Q: The target is ribulose-phosphate 3-epimerase from Mollicutes: MKHNYQITPSIYCANTADLKTEIKKLMAAGITWIHFDVMDGHFVQNYALGPKELIDIKTMFPTLTIDVHVMANDLLNKVKLFTTGDYLTFHLQSVKSSAEMVTLIKEIKSYNLKVGIALDLADEINDIKPFLKDIDLITFMSIKPGFTGQSFDDSVWAKLAHIKTFHVQYPHLSFQIDGGVRWENLARLIRTGIDLIVVGSLLFSSDDYQAVMQKIALLN

The starting design is a 65-residue minibinder: SYFGNDPDDPDQRLLSKAMLRALEAGLSIDEALRAYQRFKKSPDYNPDKSLEQQVADFMRFVRAR

Predicted complex (target, then binder):
Amino acid sequence: MKHNYQITPSIYCANTADLKTEIKKLMAAGITWIHFDVMDGHFVQNYALGPKELIDIKTMFPTLTIDVHVMANDLLNKVKLFTTGDYLTFHLQSVKSSAEMVTLIKEIKSYNLKVGIALDLADEINDIKPFLKDIDLITFMSIKPGFTGQSFDDSVWAKLAHIKTFHVQYPHLSFQIDGGVRWENLARLIRTGIDLIVVGSLLFSSDDYQAVMQKIALLN
Amino acid sequence: SYFGNDPDDPDQRLLSKAMLRALEAGLSIDEALRAYQRFKKSPDYNPDKSLEQQVADFMRFVRAR
Repeated sequence: MKHNYQITPSIYCANTADLKTEIKKLMAAGITWIHFDVMDGHFVQNYALGPKELIDIKTMFPTLTIDVHVMANDLLNKVKLFTTGDYLTFHLQSVKSSAEMVTLIKEIKSYNLKVGIALDLADEINDIKPFLKDIDLITFMSIKPGFTGQSFDDSVWAKLAHIKTFHVQYPHLSFQIDGGVRWENLARLIRTGIDLIVVGSLLFSSDDYQAVMQKIALLN
Repeated sequence: SYFGNDPDDPDQRLLSKAMLRALEAGLSIDEALRAYQRFKKSPDYNPDKSLEQQVADFMRFVRAR
């Protein structure tokens, strides 16, 4: 059976001085889902986009699906800032207890958001097994979070080998890969059964997003 | 613990361990929270017991349903 996946461009990697033009070009190339990175300078030593950009983008482009990737500490004070997105994804490493995890998932859902958990390179899906039926998205990090341009960490392939089994066990879950997606790994990523593929420079280093998307489609 | 540190508050420690055990047993977050709230108001709740015994009492309470 032909696998259905989506390319989810990381808007942080676009020209952030002209996101209106960038997003129009992405949509003309067939993009319906964008990846929105938030960094607090503490969980990671960088800043990215914030709540104002999220609101403005969703207002201007209400048909986009937006997954908000929150690389931040003190998550319970921050959920309310990102309610205009569609998914709110937080890192397992920013959560300190099972009680906090339960409270966070319930609060995110109270805003009609879908819940994502990002697994860093050292994390395993079994670390969150009790929560899998109460969440909607797992993001596998293939790089350290917080900076663009890193190479895909090959240790991730072992995690991705289980995706087709997870689809049978958890048909409600979507699986996302984030970091270091390049031409040399993309066909293999598609074959894993991954649902969402975050791209940065693969797409944004080109003048012609439609041509990049057509080239990706040849890998199906 | 999956998360590095247990909470310092005994009520939060009980909640954390009780939720983990209920989720492992197949309850949803909503089911687990409702069961926990009912347990805390029930005669089965004894805060003078050890944390591990209170979690065991909670799981007996859950299974009796």

Where do they meet?

A: Binder F3, on a loop, nestles among target L92, V95, K96, S97, S98, M101 and F131. The binder's first helix lies across target A99, V102, P130 and F131, and its second meets V102, I105, K106 and D134. All structures and outcomes here are computed predictions, not assay measurements.

Q: The first round is N5D in the binder. How well does it bind afterwards?

A: Probably better than before, so it becomes the incumbent, the best design so far. N5 only grazes target K96 and S97 from its loop, and D5 has no steady contact. A negative charge near K96 may help, but the contacts do not establish that.

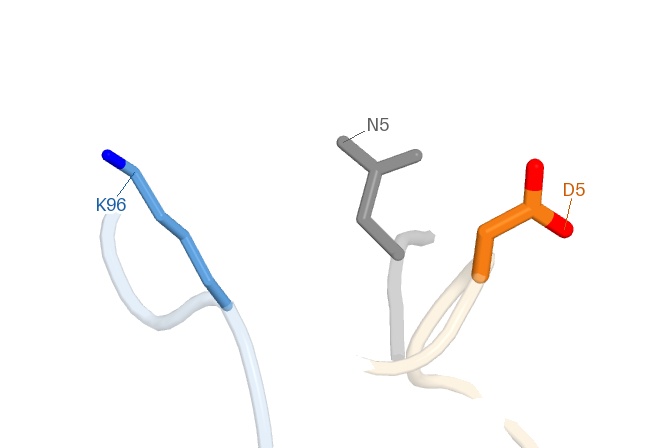
N5D near target K96, with the old side chain gray, the new one orange and the target blue. In every panel, a dashed line is a polar contact in that particular model; only those that persist from model to model count as bonds in the text.

Q: Is complex formation favoured or disfavoured by I29V?

A: Favoured, in the prediction, and V29 is carried forward. Both residues, on the second helix, rest against target V102, I105 and D134 and hydrogen-bond to D134 through their backbone. Elsewhere, binder P7 eases off target S97, and binder S16 loses its bond to target S98. The shorter side chain may let the binder settle differently.

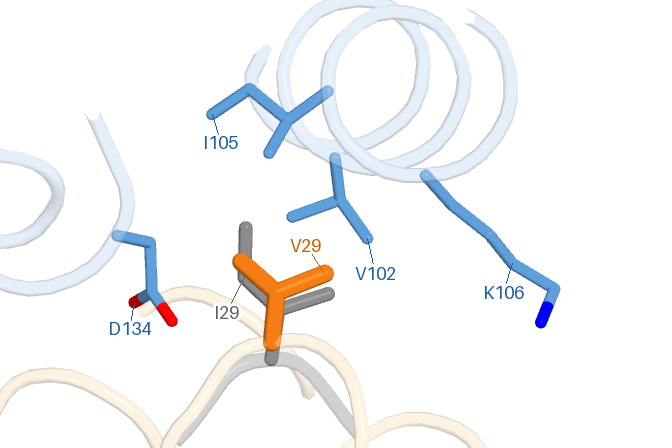
I29V beside target V102, I105, K106 and D134.

Q: Is the P7A variant going to bind worse?

A: Yes, it is predicted to, so the incumbent stays. P7 just brushes target S97, while alanine makes no lasting contact. Proline restricts the backbone, which may help shape this loop.

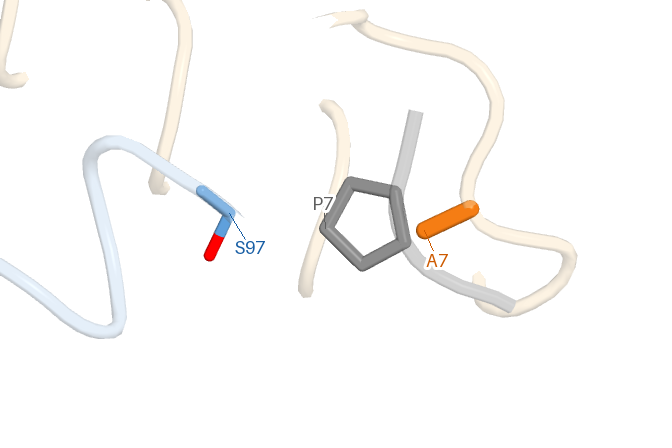
P7A near target S97.

Q: What would you expect F3Y to do to binding strength?

A: Probably weaken it greatly, so F3 stays. Phenylalanine fills the pocket that includes target L92, V95, M101 and F131, whereas the tyrosine variant cannot be placed reliably. The added hydroxyl presumably lacks room or a hydrogen-bond partner there.

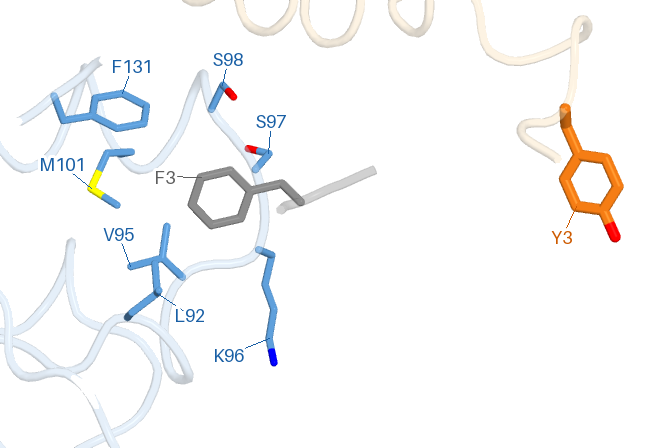
F3Y laid onto the earlier design's pose, among target L92, V95, M101, F131 and their neighbours.

Q: True or false: P7S with L23A changes binding very little.

A: False; predicted binding deteriorates sharply, with no dependable bound arrangement, and neither replacement is kept. P7 only skims target S97, but L23, on the first helix, presses against target P130 and F131 while its backbone bonds to K133. Losing that hydrophobic bulk is a plausible cause, though the loop change may contribute.

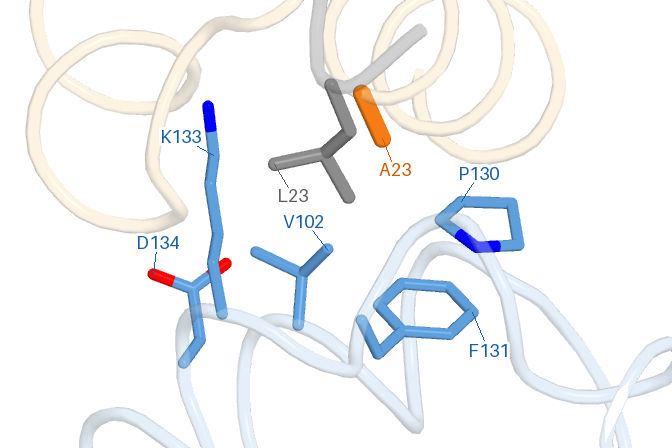
L23A beside target V102, P130, F131, K133 and D134.

Q: If the binder carried S16Q, would binding get stronger?

A: No, it is expected to weaken greatly, and the incumbent stands. S16, on the first helix, hydrogen-bonds to the backbone of target A99; with glutamine, no convincing complex emerges. Glutamine can form hydrogen bonds too, but is probably too long for so close an approach.

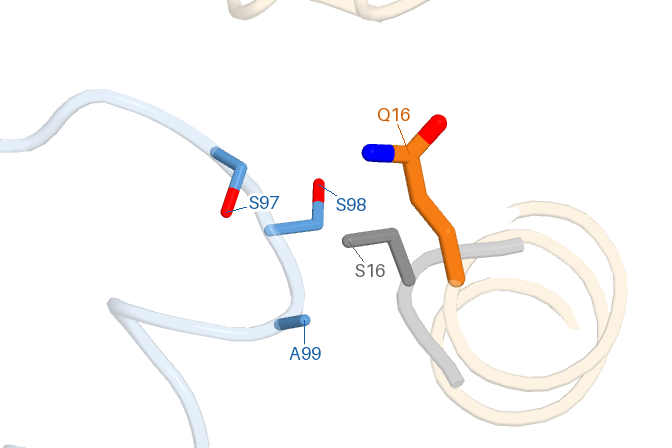
S16Q beside target S97, S98 and A99.

Q: After L20Y, how well does the binder bind?

A: Probably far less well, so L20 remains. Leucine, on the first helix, lies against target P130. Tyrosine keeps that contact and adds target S98, while binder S16 regains its bond to the S98 backbone. These added contacts do not explain the loss.

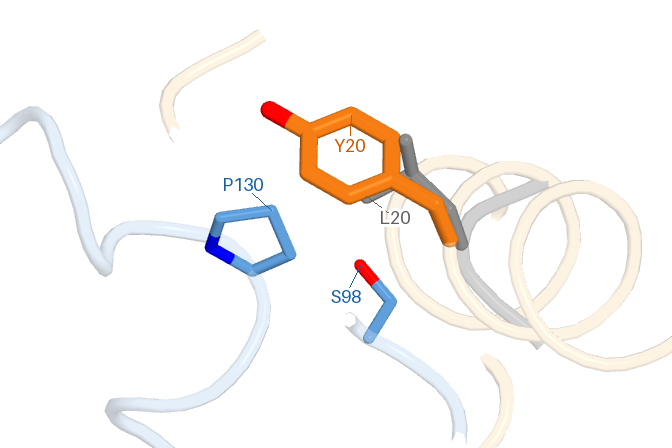
L20Y beside target S98 and P130.

Q: Does the reversal D5N favour or disfavour the complex?

A: It strongly disfavours the modelled complex, so D5 is retained. In the incumbent, which now includes V29, D5 hydrogen-bonds to both the backbone and side chain of target S98. Asparagine merely grazes target K96. The charged carboxylate is likely the better acceptor for those bonds.

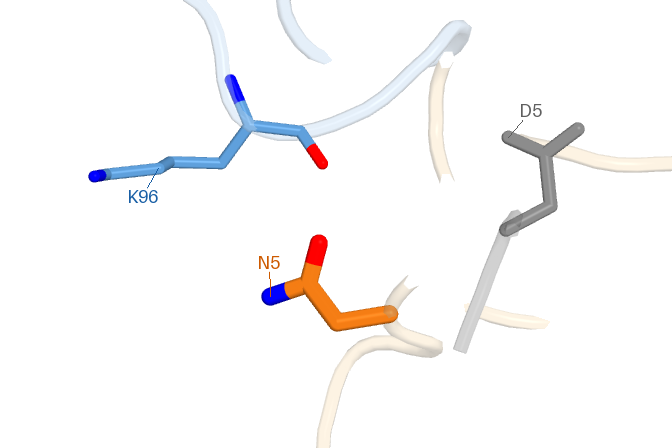
D5N near target K96, with the old binder laid onto the new pose.

Q: Is the D30K variant going to bind worse?

A: Yes, far worse by prediction, and it is set aside. D30, on the second helix, forms a salt bridge with target K106 in the starting design, though it scarcely reaches it in the incumbent. The lysine variant has no reliable placement, perhaps because the positive charges repel.

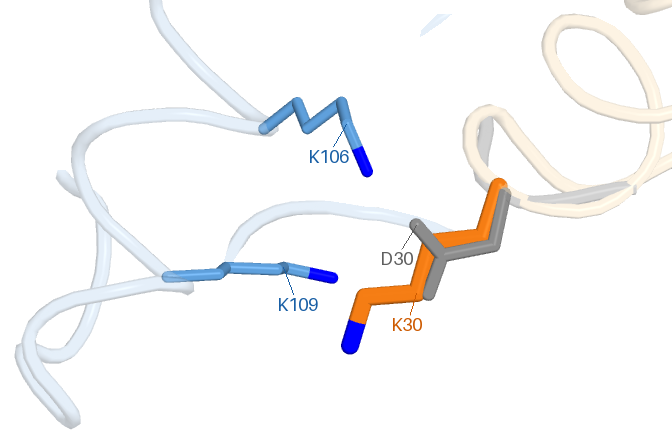
D30K laid onto the earlier design's pose, near target K106 and K109.

Q: What should L27M with S28A do to binding, if anything?

A: Probably weaken it, so neither is adopted. In this loop between the helices, position 27 keeps its backbone bond to target K133, and position 28 still only brushes K133 and D134. The contacts reveal neither a cause nor which replacement matters.

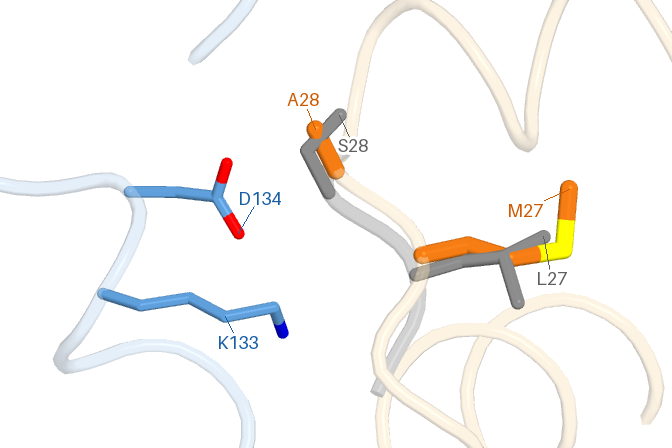
L27M and S28A beside target K133 and D134.

Q: True or false: E24D with L33R leaves binding much like the incumbent's.

A: False; computed binding falls steeply, and both are dropped. E24, on the first helix, touches target P130, and L33, on the second, leans on target V102 and K106. The variant finds no trustworthy pose. Arginine may be repelled by K106, or aspartate may fall short of P130; this round cannot separate them.

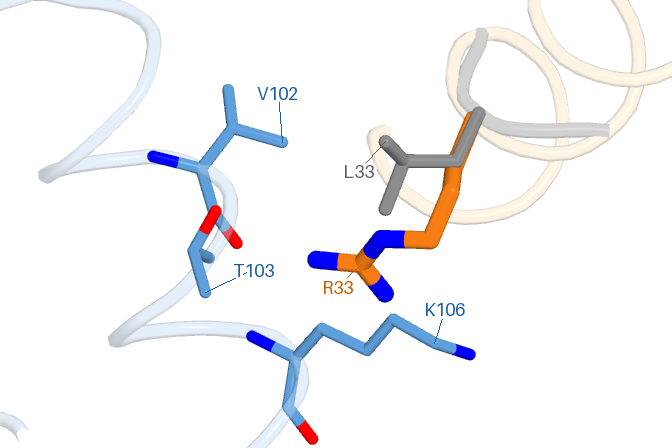
L33R laid onto the earlier design's pose, near target V102, T103 and K106.

Q: With Y2V and V29I, would binding get stronger?

A: No, it is predicted to weaken, so the incumbent holds. Loop position 2 still contacts target L92 and D127, and position 29 keeps V102, I105 and D134. Binder P7 and S16 recover their contacts with target S97 and S98 respectively, while binder L23 loses its backbone bond to target K133. This fits the earlier preference for V29, but Y2V may share the blame.

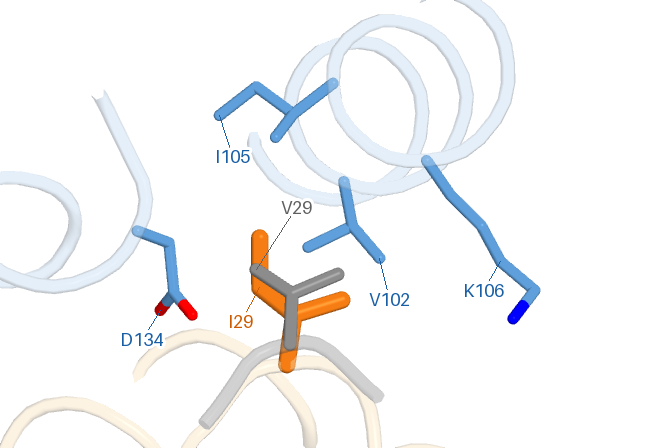
V29I beside target V102, I105, K106 and D134.

Q: After G4K with P7A, how well does it bind?

A: Probably far better, and the pair enters the incumbent. Neither new loop residue contacts the target steadily; G4 does not either, and P7 only grazes target S97. Binder D5 now also nestles against target S98, while binder E24 leaves target P130. Since P7A alone does worse, K4 appears to make the difference, at least alongside A7. Replacing flexible glycine may steady the loop carrying F3 and D5.

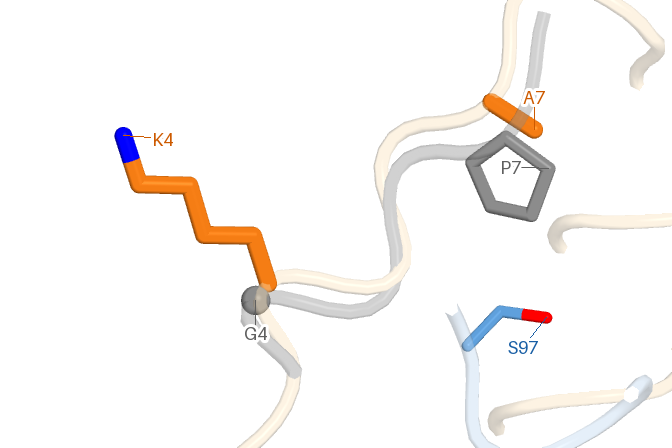
G4K and P7A, shown with target S97.

Q: Is complex formation favoured or disfavoured by S28K?

A: Disfavoured, as modelled, so S28 stays. Either loop residue makes only glancing contact with target K133 and D134, and binder E24 returns to target P130. Repulsion from K133 is possible, but the contacts offer no clear explanation.

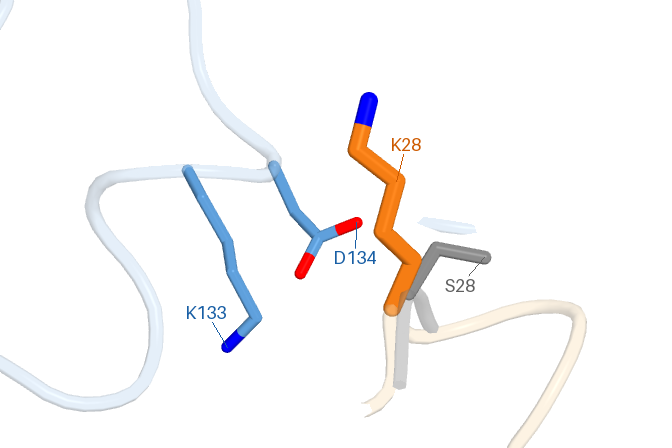
S28K near target K133 and D134.

Q: Will the S16H variant bind worse?

A: Yes, much worse in the prediction, and serine is kept. S16 bonds to the backbone of target A99, whereas histidine leaves the binder without a credible placement. As with glutamine, the larger side chain probably does not fit.

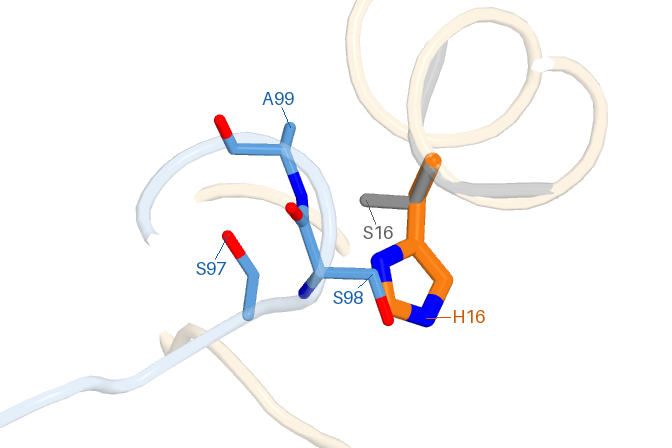
S16H laid onto the earlier design's pose, beside target S97, S98 and A99.

Q: What would you expect L23Y to do to binding strength?

A: Probably weaken it severely, leaving the incumbent unchanged. Leucine covers target P130 and F131 and bonds to K133 through its backbone; the tyrosine variant yields no well-defined complex. The ring may be too bulky. The round containing L23A hints that a small residue is unsuitable too, although it also changes P7.

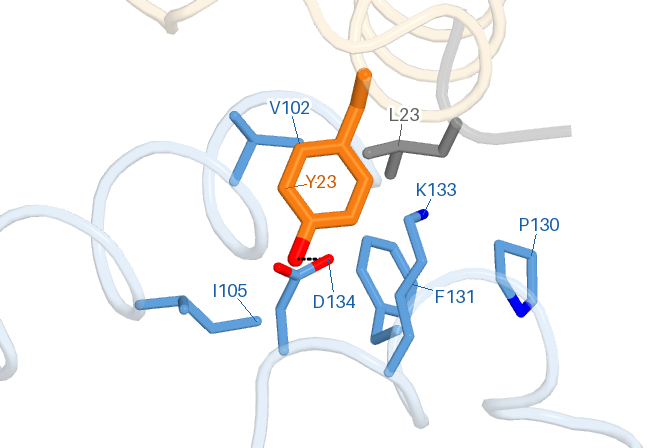
L23Y among target V102, I105, P130, F131, K133 and D134.

Q: Which design is best overall?

A: The one carrying G4K, N5D, P7A and I29V: SYFKDDADDPDQRLLSKAMLRALEAGLSVDEALRAYQRFKKSPDYNPDKSLEQQVADFMRFVRAR

It is predicted to bind far better than the start, with a confidently modelled interface.

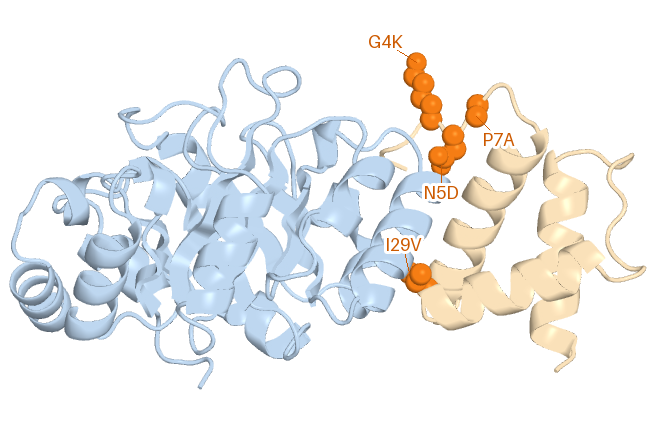
The final complex, with the target pale blue, the binder pale orange and the side chains changed by G4K, N5D, P7A and I29V as orange spheres.

Q: What does this target want from a binder?

A: The predictions favour closely fitted hydrophobic side chains: binder F3 in the pocket around target L92, M101 and F131, L20 and L23 over target P130, and V29 against target V102 and I105. Binder L15, M19 and L33 extend that surface across target A99 and V102, though none is varied alone.

They also favour short polar side chains where the target's backbone is within reach, with binder D5 at target S98 and binder S16 at target A99. The binder's own backbone bonds to target K133 and D134. K4 with A7 is preferred in the binder's loop, despite making no steady contact.

They argue against tyrosine at binder positions 3, 20 and 23, larger residues at 16, asparagine at 5, and lysine at 28 or 30, close to the target's own lysines.